# Side-chain changes in a nanobody designed against a putative CheA kinase

The target was a bacterial protein annotated as a putative CheA signal transduction histidine kinase.

Target sequence: MGARSDLDSTFDYEIVDEFLEHYSMMVDSMDIMIIDLSKPNMYEQSIDELFRVFHNIKSASSYLKISQMAKLAAFVEDALENIRTNHSSANEETINWLLEISDMFNAWKNDLTLDKELSRIKFSLLKLPDLENN

Starting nanobody, numbered sequentially along the chain: QVQLVESGGGLVQAEGSLRLSCLVSGDVFEEASLGWYRQAPGKQREFVARINSEGKIVYADSVRGRFTISKDNSKKTLYLQMGSLQPEDTAVYYCRLSNEEPYWGQGTQVTVSS

Modelled complex:
């Protein structure tokens, strides 16, 4: 029925609890890291931290068979890899796209917390913005 | 069609307060992420504050503690309460709404005199 109940029926409760704790912490810190991408002196640290966040979400959600979450995390991870070697800051469109990504992961946090069906991925998130700095 | 109309800008002395409003037309208000950006003359537009559909709020460091973002779903209005205003807050303030696509308002001028 709900997403948390589905996980609990397949995996140890302790494993699911540990996942949700770590997931919530990562999601709660996303927006600050994203905004820091616009600051040249914070960019390198912040994009590395974001890469690790989405990498960890991808790995954990894959293990728990949360395929929507794993696929989106992988998509974002690939985008961040392309960005982090080519730019000293993120443009406005990249920042806004990542904030919308953060909203999706936050919605899934709330769905899991409330034992609701996982929210559907917004179609617009699957279209990368123009990543080039002007 | 989604339209955003900002109001509440004006001239204010340093340490003063202003409240900006952004009225949103259309049925997307409650599900959208809503935010304020600002652009000073000769500078890039910068993030000020954002509130998502779940009520999560983020502020830029430069405004945390002085500005408060809020929304009223029944009035389809986003607010920015600005306190302890400084000349550096002088800018055009833009409302932004994001659901499937981003929408921007025309902007409202805030001028803080010393």
């Amino acid at each position: 029925m709900g997403a948390r109940s589905d996980l609990d029926s397949t995996f140890d409760y302790e494993i699911v609890d540990e996942f949700l704790e770590h997931y919530s912490m990562m999601v709660d810190s996303m927006d600050i890291m994203i905004i820091d991408l616009s600051k040249p002196n914070m960019y390198e640290q912040s994009i590395d931290e974001l890469f690790r966040v989405f990498h960890n979400i991808k790995s954990a959600s894959s293990y728990l068979k949360i395929s929507q979450m794993a696929k989106l995390a992988a998509f974002v991870e690939d985008a961040l890899e392309n960005i982090r070697t080519n730019h000293s800051s993120a443009n406005e469109e990249t920042i806004n796209w990542l904030l919308e990504i953060s909203d999706m992961f936050n919605a899934w946090k709330n769905d899991l917390t409330l034992d609701k069906e996982l929210s559907r991925i917004k179609f617009s998130l699957l279209k990368l913005p123009d990543l080039e700095n002007n | 069609q989604v339209q955003l109309v900002e109001s509440g800008g004006g001239l204010v002395q340093a340490e003063g307060s202003l409240r900006l409003s952004c009225l949103v037309s259309g049925d997307v208000f409650e599900e959208a992420s809503l935010g304020w950006y600002r652009q000073a003359p000769g500078k890039q537009r910068e993030f000020v504050a954002r509130i998502n559909s779940e009520g999560k709020i983020v502020y830029a460091d430069s405004v945390r503690g002085r500005f408060t973002i809020s929304k009223d779903n029944s009035k389809k209005t986003l607010y920015l309460q600005m306190g302890s205003l400084q000349p550096e807050d002088t800018a055009v303030y833009y409302c932004r709404l994001s659901n499937e696509e981003p929408y921007w308002g025309q902007g409202t001028q805030v001028t803080v005199s010393s």

Nothing was measured in the laboratory: every structure and every outcome below was a computed prediction.

## Design 1: E54D

The first change shortened E54, a residue in the binder's CDR2 that formed a hydrogen bond with target N110. For E54D, the model expected binding to hold at about the level of the starting design. The aspartate kept the bond to N110 and added one to target N106. Either acid could apparently serve these amide side chains, and the added bond brought no evident benefit. The starting design remained the reference, the best design so far, on which each new one was built.

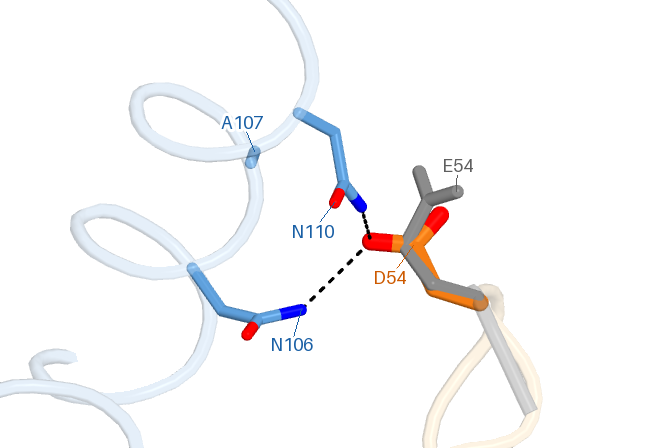
E54D beside target N106, A107 and N110, with the old side chain in gray, the new one in orange and target residues in blue. These views use one predicted model apiece and draw its polar contacts as dashes; the discussion ignores those that don't recur across predictions.

## Design 2: K56R

Binder K56, also in CDR2, formed a salt bridge with target D31 and rested against target N106. In comparison to the reference, the binder carrying K56R showed a large gain in predicted affinity.

The arginine kept those contacts while adding a salt bridge to target D103 and a hydrogen bond to target S102. Its broad guanidinium group can donate hydrogen bonds in several directions, which probably suited a site flanked by aspartates. The pose also shifted: binder R96 gained bonds to target E93 and N96, and binder V58 met target L99, from which binder R50 withdrew. Some of the gain may therefore have arisen elsewhere in the interface. K56R was carried forward.

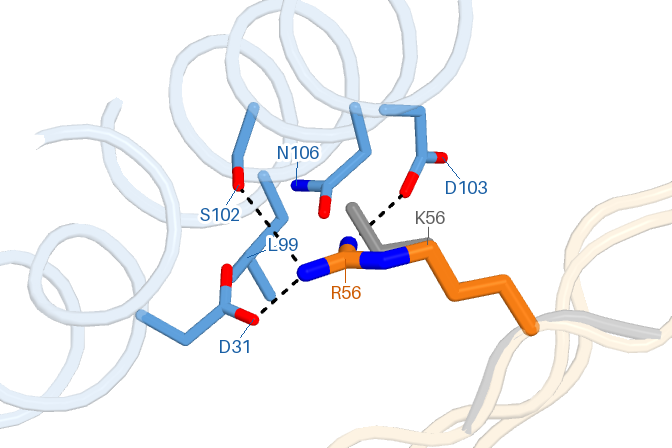
K56R among target D31, L99, S102, D103 and N106, with the old binder superimposed on the new pose.

## Design 3: R96Q

In CDR3, binder R96 formed a salt bridge with target E93 and lay against target N96, to which it was hydrogen-bonded. Here R96Q lowered predicted binding. The shorter, neutral glutamine only grazed N96 and no longer engaged E93. Binder R50 gained a salt bridge to target E100 amid other rearrangements, but this apparently did not compensate. The result suggested that the position needed a side chain able to make firm contact with this target helix. The reference kept R96.

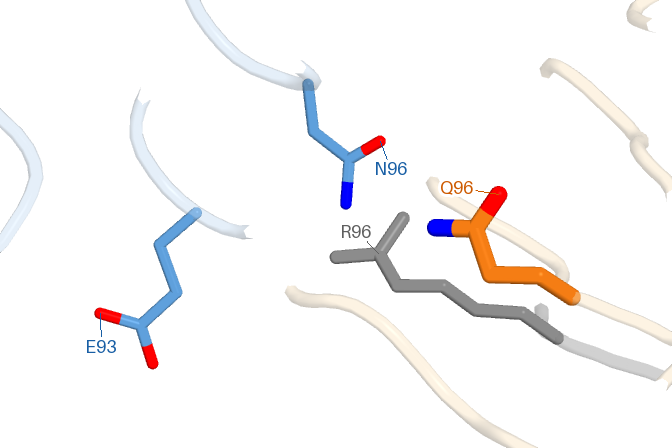
R96Q near target E93 and N96.

## Design 4: V58I

Binder V58, in CDR2, sat against target D31, I35 and L99. The V58I variant, built from the reference, was predicted to be the weaker binder. Although larger, isoleucine retained only the contacts with D31 and L99, and the hydrogen bond from binder R96 to target N96 also disappeared. Valine may already have filled this largely hydrophobic site, so that extra bulk disturbed the fit. V58 was retained.

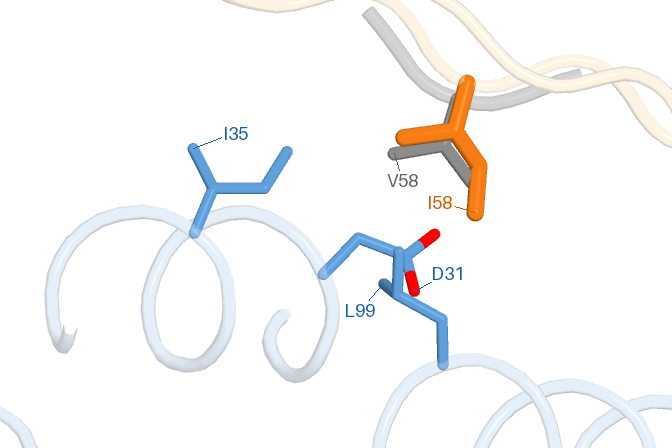
V58I beside target D31, I35 and L99.

## Design 5: R56S

Binder R56 bridged target D31 and D103, formed a hydrogen bond with target S102 and leaned on target N106. For R56S, the model expected binding to fall sharply. It could not place the variant on the target with confidence, so no new contacts could be assigned. Serine has neither the length nor the charge to connect the aspartates, and R56 had probably been anchoring the complex. The change was discarded.

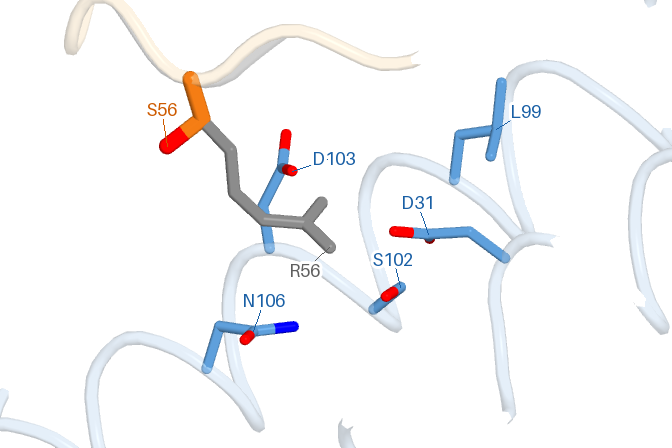
R56S, with the variant superimposed on the earlier pose near target D31, L99, S102, D103 and N106.

## Design 6: N52L + R56K + R96H

This design changed binder N52, a CDR2 residue hydrogen-bonded to target D103, together with R56 at the target aspartates and R96 at target E93 and N96. Relative to the reference, the variant showed a large loss of predicted affinity.

No reliable arrangement of the complex emerged. Leucine cannot form a side-chain hydrogen bond, lysine reversed the favorable change of design 2, and histidine is shorter than arginine and usually uncharged. Each could have contributed, but their effects could not be separated, and none was kept.

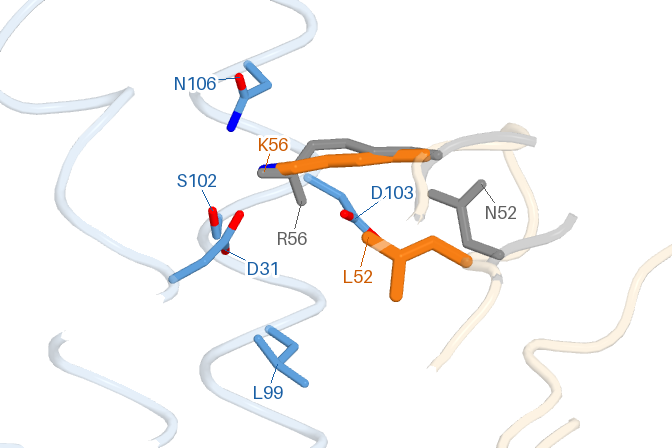
R56K and N52L, with the variant overlaid on the earlier pose near target D31, S102, D103 and N106.

## Design 7: R96Y + E100D + E101I

All of these changes lay in CDR3. Binder R96 contacted target E93 and N96, whereas binder E100 and E101 had no persistent partner on the target. Here the combination raised predicted binding.

Y96 gave up the salt bridge to E93 but still lay against target N96 and hydrogen-bonded to it. D100 brushed target S124, and I101 made no lasting contact. Elsewhere, binder S33 gained a hydrogen bond to target E100 and binder R50 returned to target L99, while binder R45 lost its salt bridge to target E92.

A positive charge at position 96 was evidently dispensable in this setting. The tyrosine may have fitted N96 well, and removing the charge of binder E101 may have eased repulsion from an acidic surface, but no change could be credited alone. All three entered the reference.

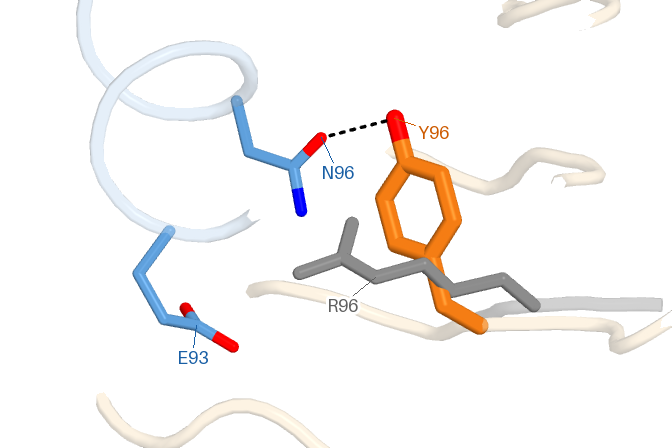
R96Y beside target E93 and N96.

## Design 8: S33A

Binder S33, in CDR1, formed a hydrogen bond with target E100. The S33A variant was predicted to be neither stronger nor weaker than the reference. Alanine made no steady contact, but binder S98 took up a hydrogen bond to the same glutamate. This exchange may explain why the hydroxyl at position 33 could be spared. The reference kept S33.

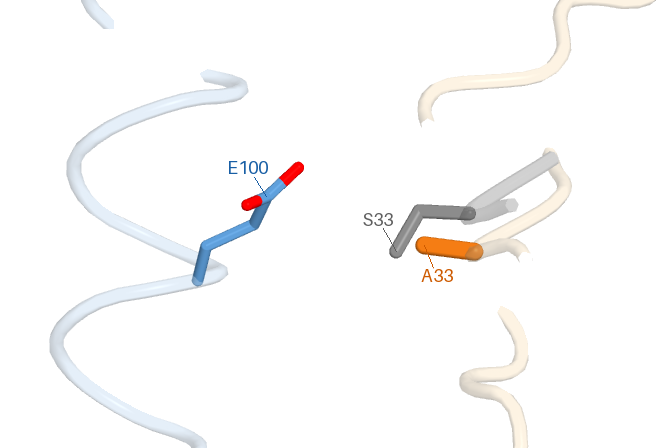
S33A near target E100.

## Design 9: E30S

Binder E30, another CDR1 residue, had no sustained contact with the target. For E30S, the model expected binding to stay about the same. Serine likewise found no partner, and the position was probably too far from the target for its charge to matter much. The change was not carried forward.

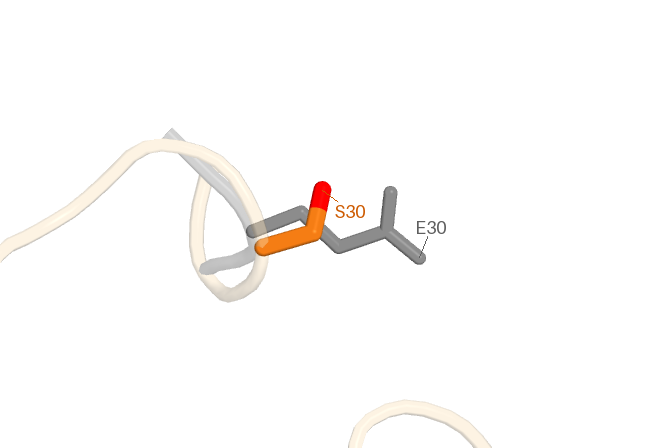
E30S, with no target residue close enough to be drawn.

## Design 10: P102S

In CDR3, binder P102 rested against target E93. Compared with the reference, the binder carrying P102S showed a gain in predicted affinity. The serine formed hydrogen bonds with target E93 and N96. Proline has no hydrogen-bond donor, whereas serine offers both a hydroxyl and a backbone NH, which probably suited this polar patch better. This variant became the reference.

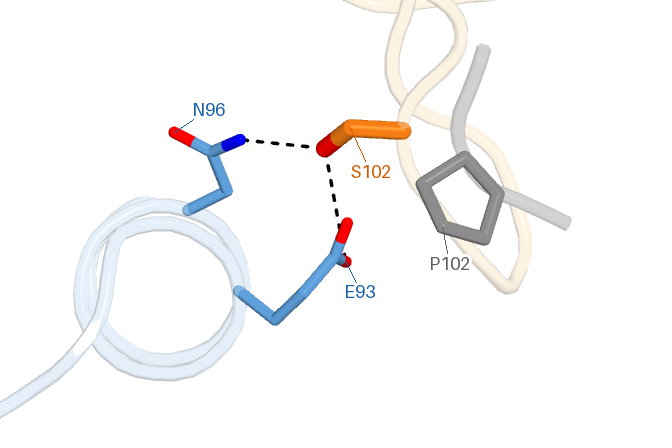
P102S beside target E93 and N96.

## Design 11: R50L + N52Y + R56H

These changes fell on the CDR2 residues surrounding target D103. Binder R50 formed salt bridges with target E100 and D103, N52 was hydrogen-bonded to D103, and R56 bridged D31 and D103 while touching N106. Here the changes greatly lowered predicted binding.

The model found no dependable binding geometry. Losing both arginines presumably left the target's acidic cluster without complementary charge, and tyrosine may have been too bulky at position 52. The individual contributions remained unknown, and the reference stood.

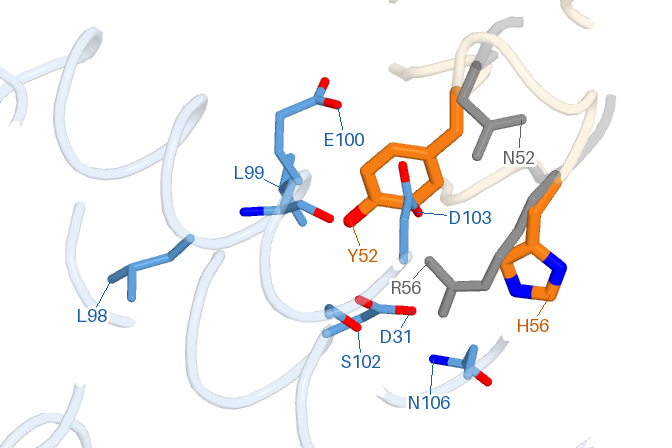
R56H and N52Y, with the variant placed on the earlier pose near target D31, E100, D103 and N106.

## Design 12: Y96V

Binder Y96 lay along target N96 and formed a hydrogen bond with it. The Y96V variant was predicted to bind more weakly than the reference. Valine made only marginal contact with N96, and a new hydrogen bond from binder S98 to that residue did not make up the difference. As with glutamine in design 3, the loss was consistent with a need for close contact and a hydrogen bond from position 96 itself. Y96 was retained.

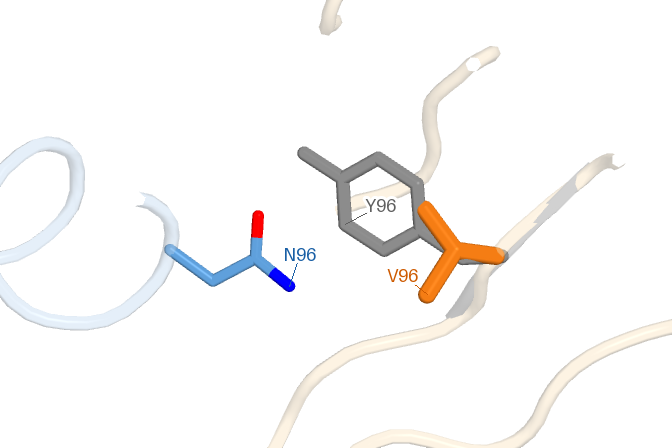
Y96V next to target N96.

## Design 13: R56K + I101E + S102V

Before these changes, binder R56 engaged target D31, D103 and N106, binder I101 grazed target E93, and binder S102 was hydrogen-bonded to target E93 and N96. For the combination, the model expected binding to fall steeply.

K56 kept both salt bridges but left N106, suggesting that charge pairing alone did not capture what arginine supplied. E101 had no stable contact, and V102, lacking a hydroxyl, only skimmed N96. Binder D61 gained a salt bridge to target K39 but also approached the like-charged D36. The loss could not be assigned to any one change, and none was adopted.

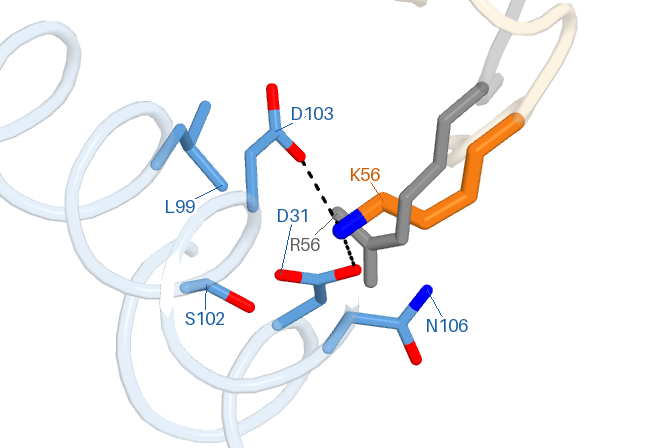
R56K among target D31, L99, S102, D103 and N106.

## Design 14: S33E + Y96W + I101L

In the reference, binder S33 was hydrogen-bonded to target E100, Y96 lay against and bonded to target N96, and I101 lightly touched target E93. By comparison, the variant showed a large loss of predicted affinity.

E33 placed a negative charge close to target E100 and D103, and the salt bridge from binder R50 to that glutamate disappeared. W96 still lay against N96 but formed no hydrogen bond, binder S102 lost its bond to N96, and L101 made no steady contact. Charge repulsion and the lost bonds were both plausible causes, although the design could not distinguish them. The reference was unchanged.

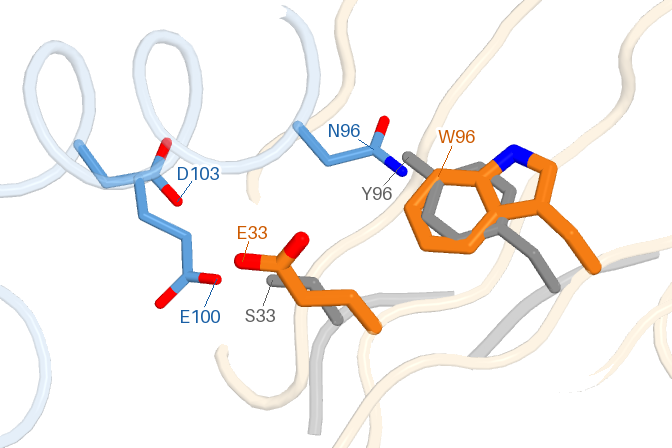
S33E and Y96W near target N96, E100 and D103.

## Design 15: R56K + D100E + S102P

This design altered binder R56, which contacted target D31, D103 and N106; binder D100, which brushed target S124; and binder S102, which bonded to target E93 and N96. Here the changes lowered predicted binding by a wide margin.

K56 retained only the salt bridge to D31, and P102 had no lasting contact. Binder E100 grazed S124 much as aspartate had, while binder D61 moved near the like-charged target D36. Reversing the changes of designs 2 and 10, each favorable alone, probably accounted for much of the loss. The variant was set aside.

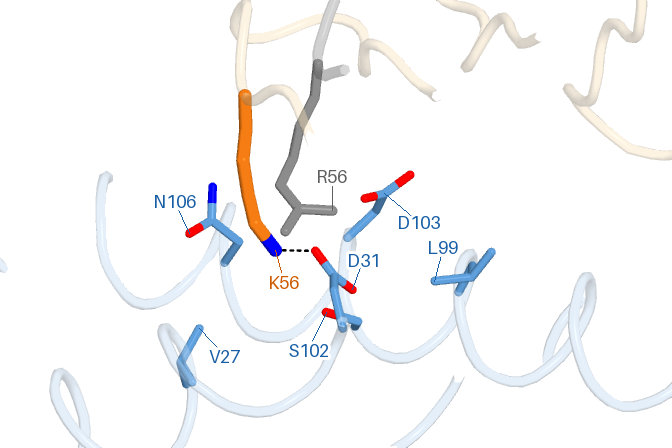
R56K near target V27, D31, S102, D103 and N106.

## The final design

The best design overall was design 10, which carried K56R + R96Y + E100D + E101I + P102S. It was predicted to bind far more strongly than the starting nanobody, with a confidently modelled interface.

Final sequence: QVQLVESGGGLVQAEGSLRLSCLVSGDVFEEASLGWYRQAPGKQREFVARINSEGRIVYADSVRGRFTISKDNSKKTLYLQMGSLQPEDTAVYYCYLSNDISYWGQGTQVTVSS

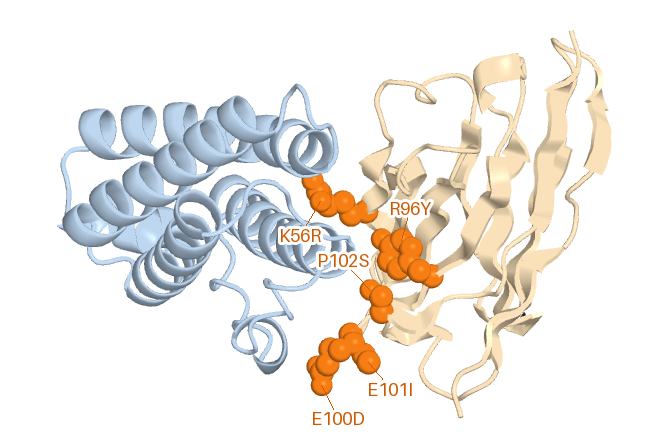
The whole final complex, with the target in pale blue, the binder in pale orange and the side chains that differ from the start as orange spheres.

## What the predictions favored against this target

The predictions favored positive charge from CDR2 against the acidic helical surface formed by target D31, E100 and D103. The clearest preference was for arginine at binder position 56, where it spanned D31 and D103 and rested against N106. Binder R50 and N52 completed the network around D103, although neither was changed in isolation.

Around target E93 and N96, the predictions favored hydrogen-bonding CDR3 residues: a long side chain such as tyrosine at binder position 96 and serine at 102. Against target I35, they favored the compact valine at binder position 58. In the framework, F47 covered target I35 and L99, Y37 bonded to target N96, and R45 and W104 lay against target E92; these residues were never varied.

The changes to avoid, on the same computed evidence, were lysine or serine at binder position 56, glutamine or valine at 96, isoleucine at 58 and proline at 102. An acid at position 33, facing target E100 and D103, was also suspect, though it was tried only in combination. E30S, S33A and E54D were tolerated but offered no predicted gain.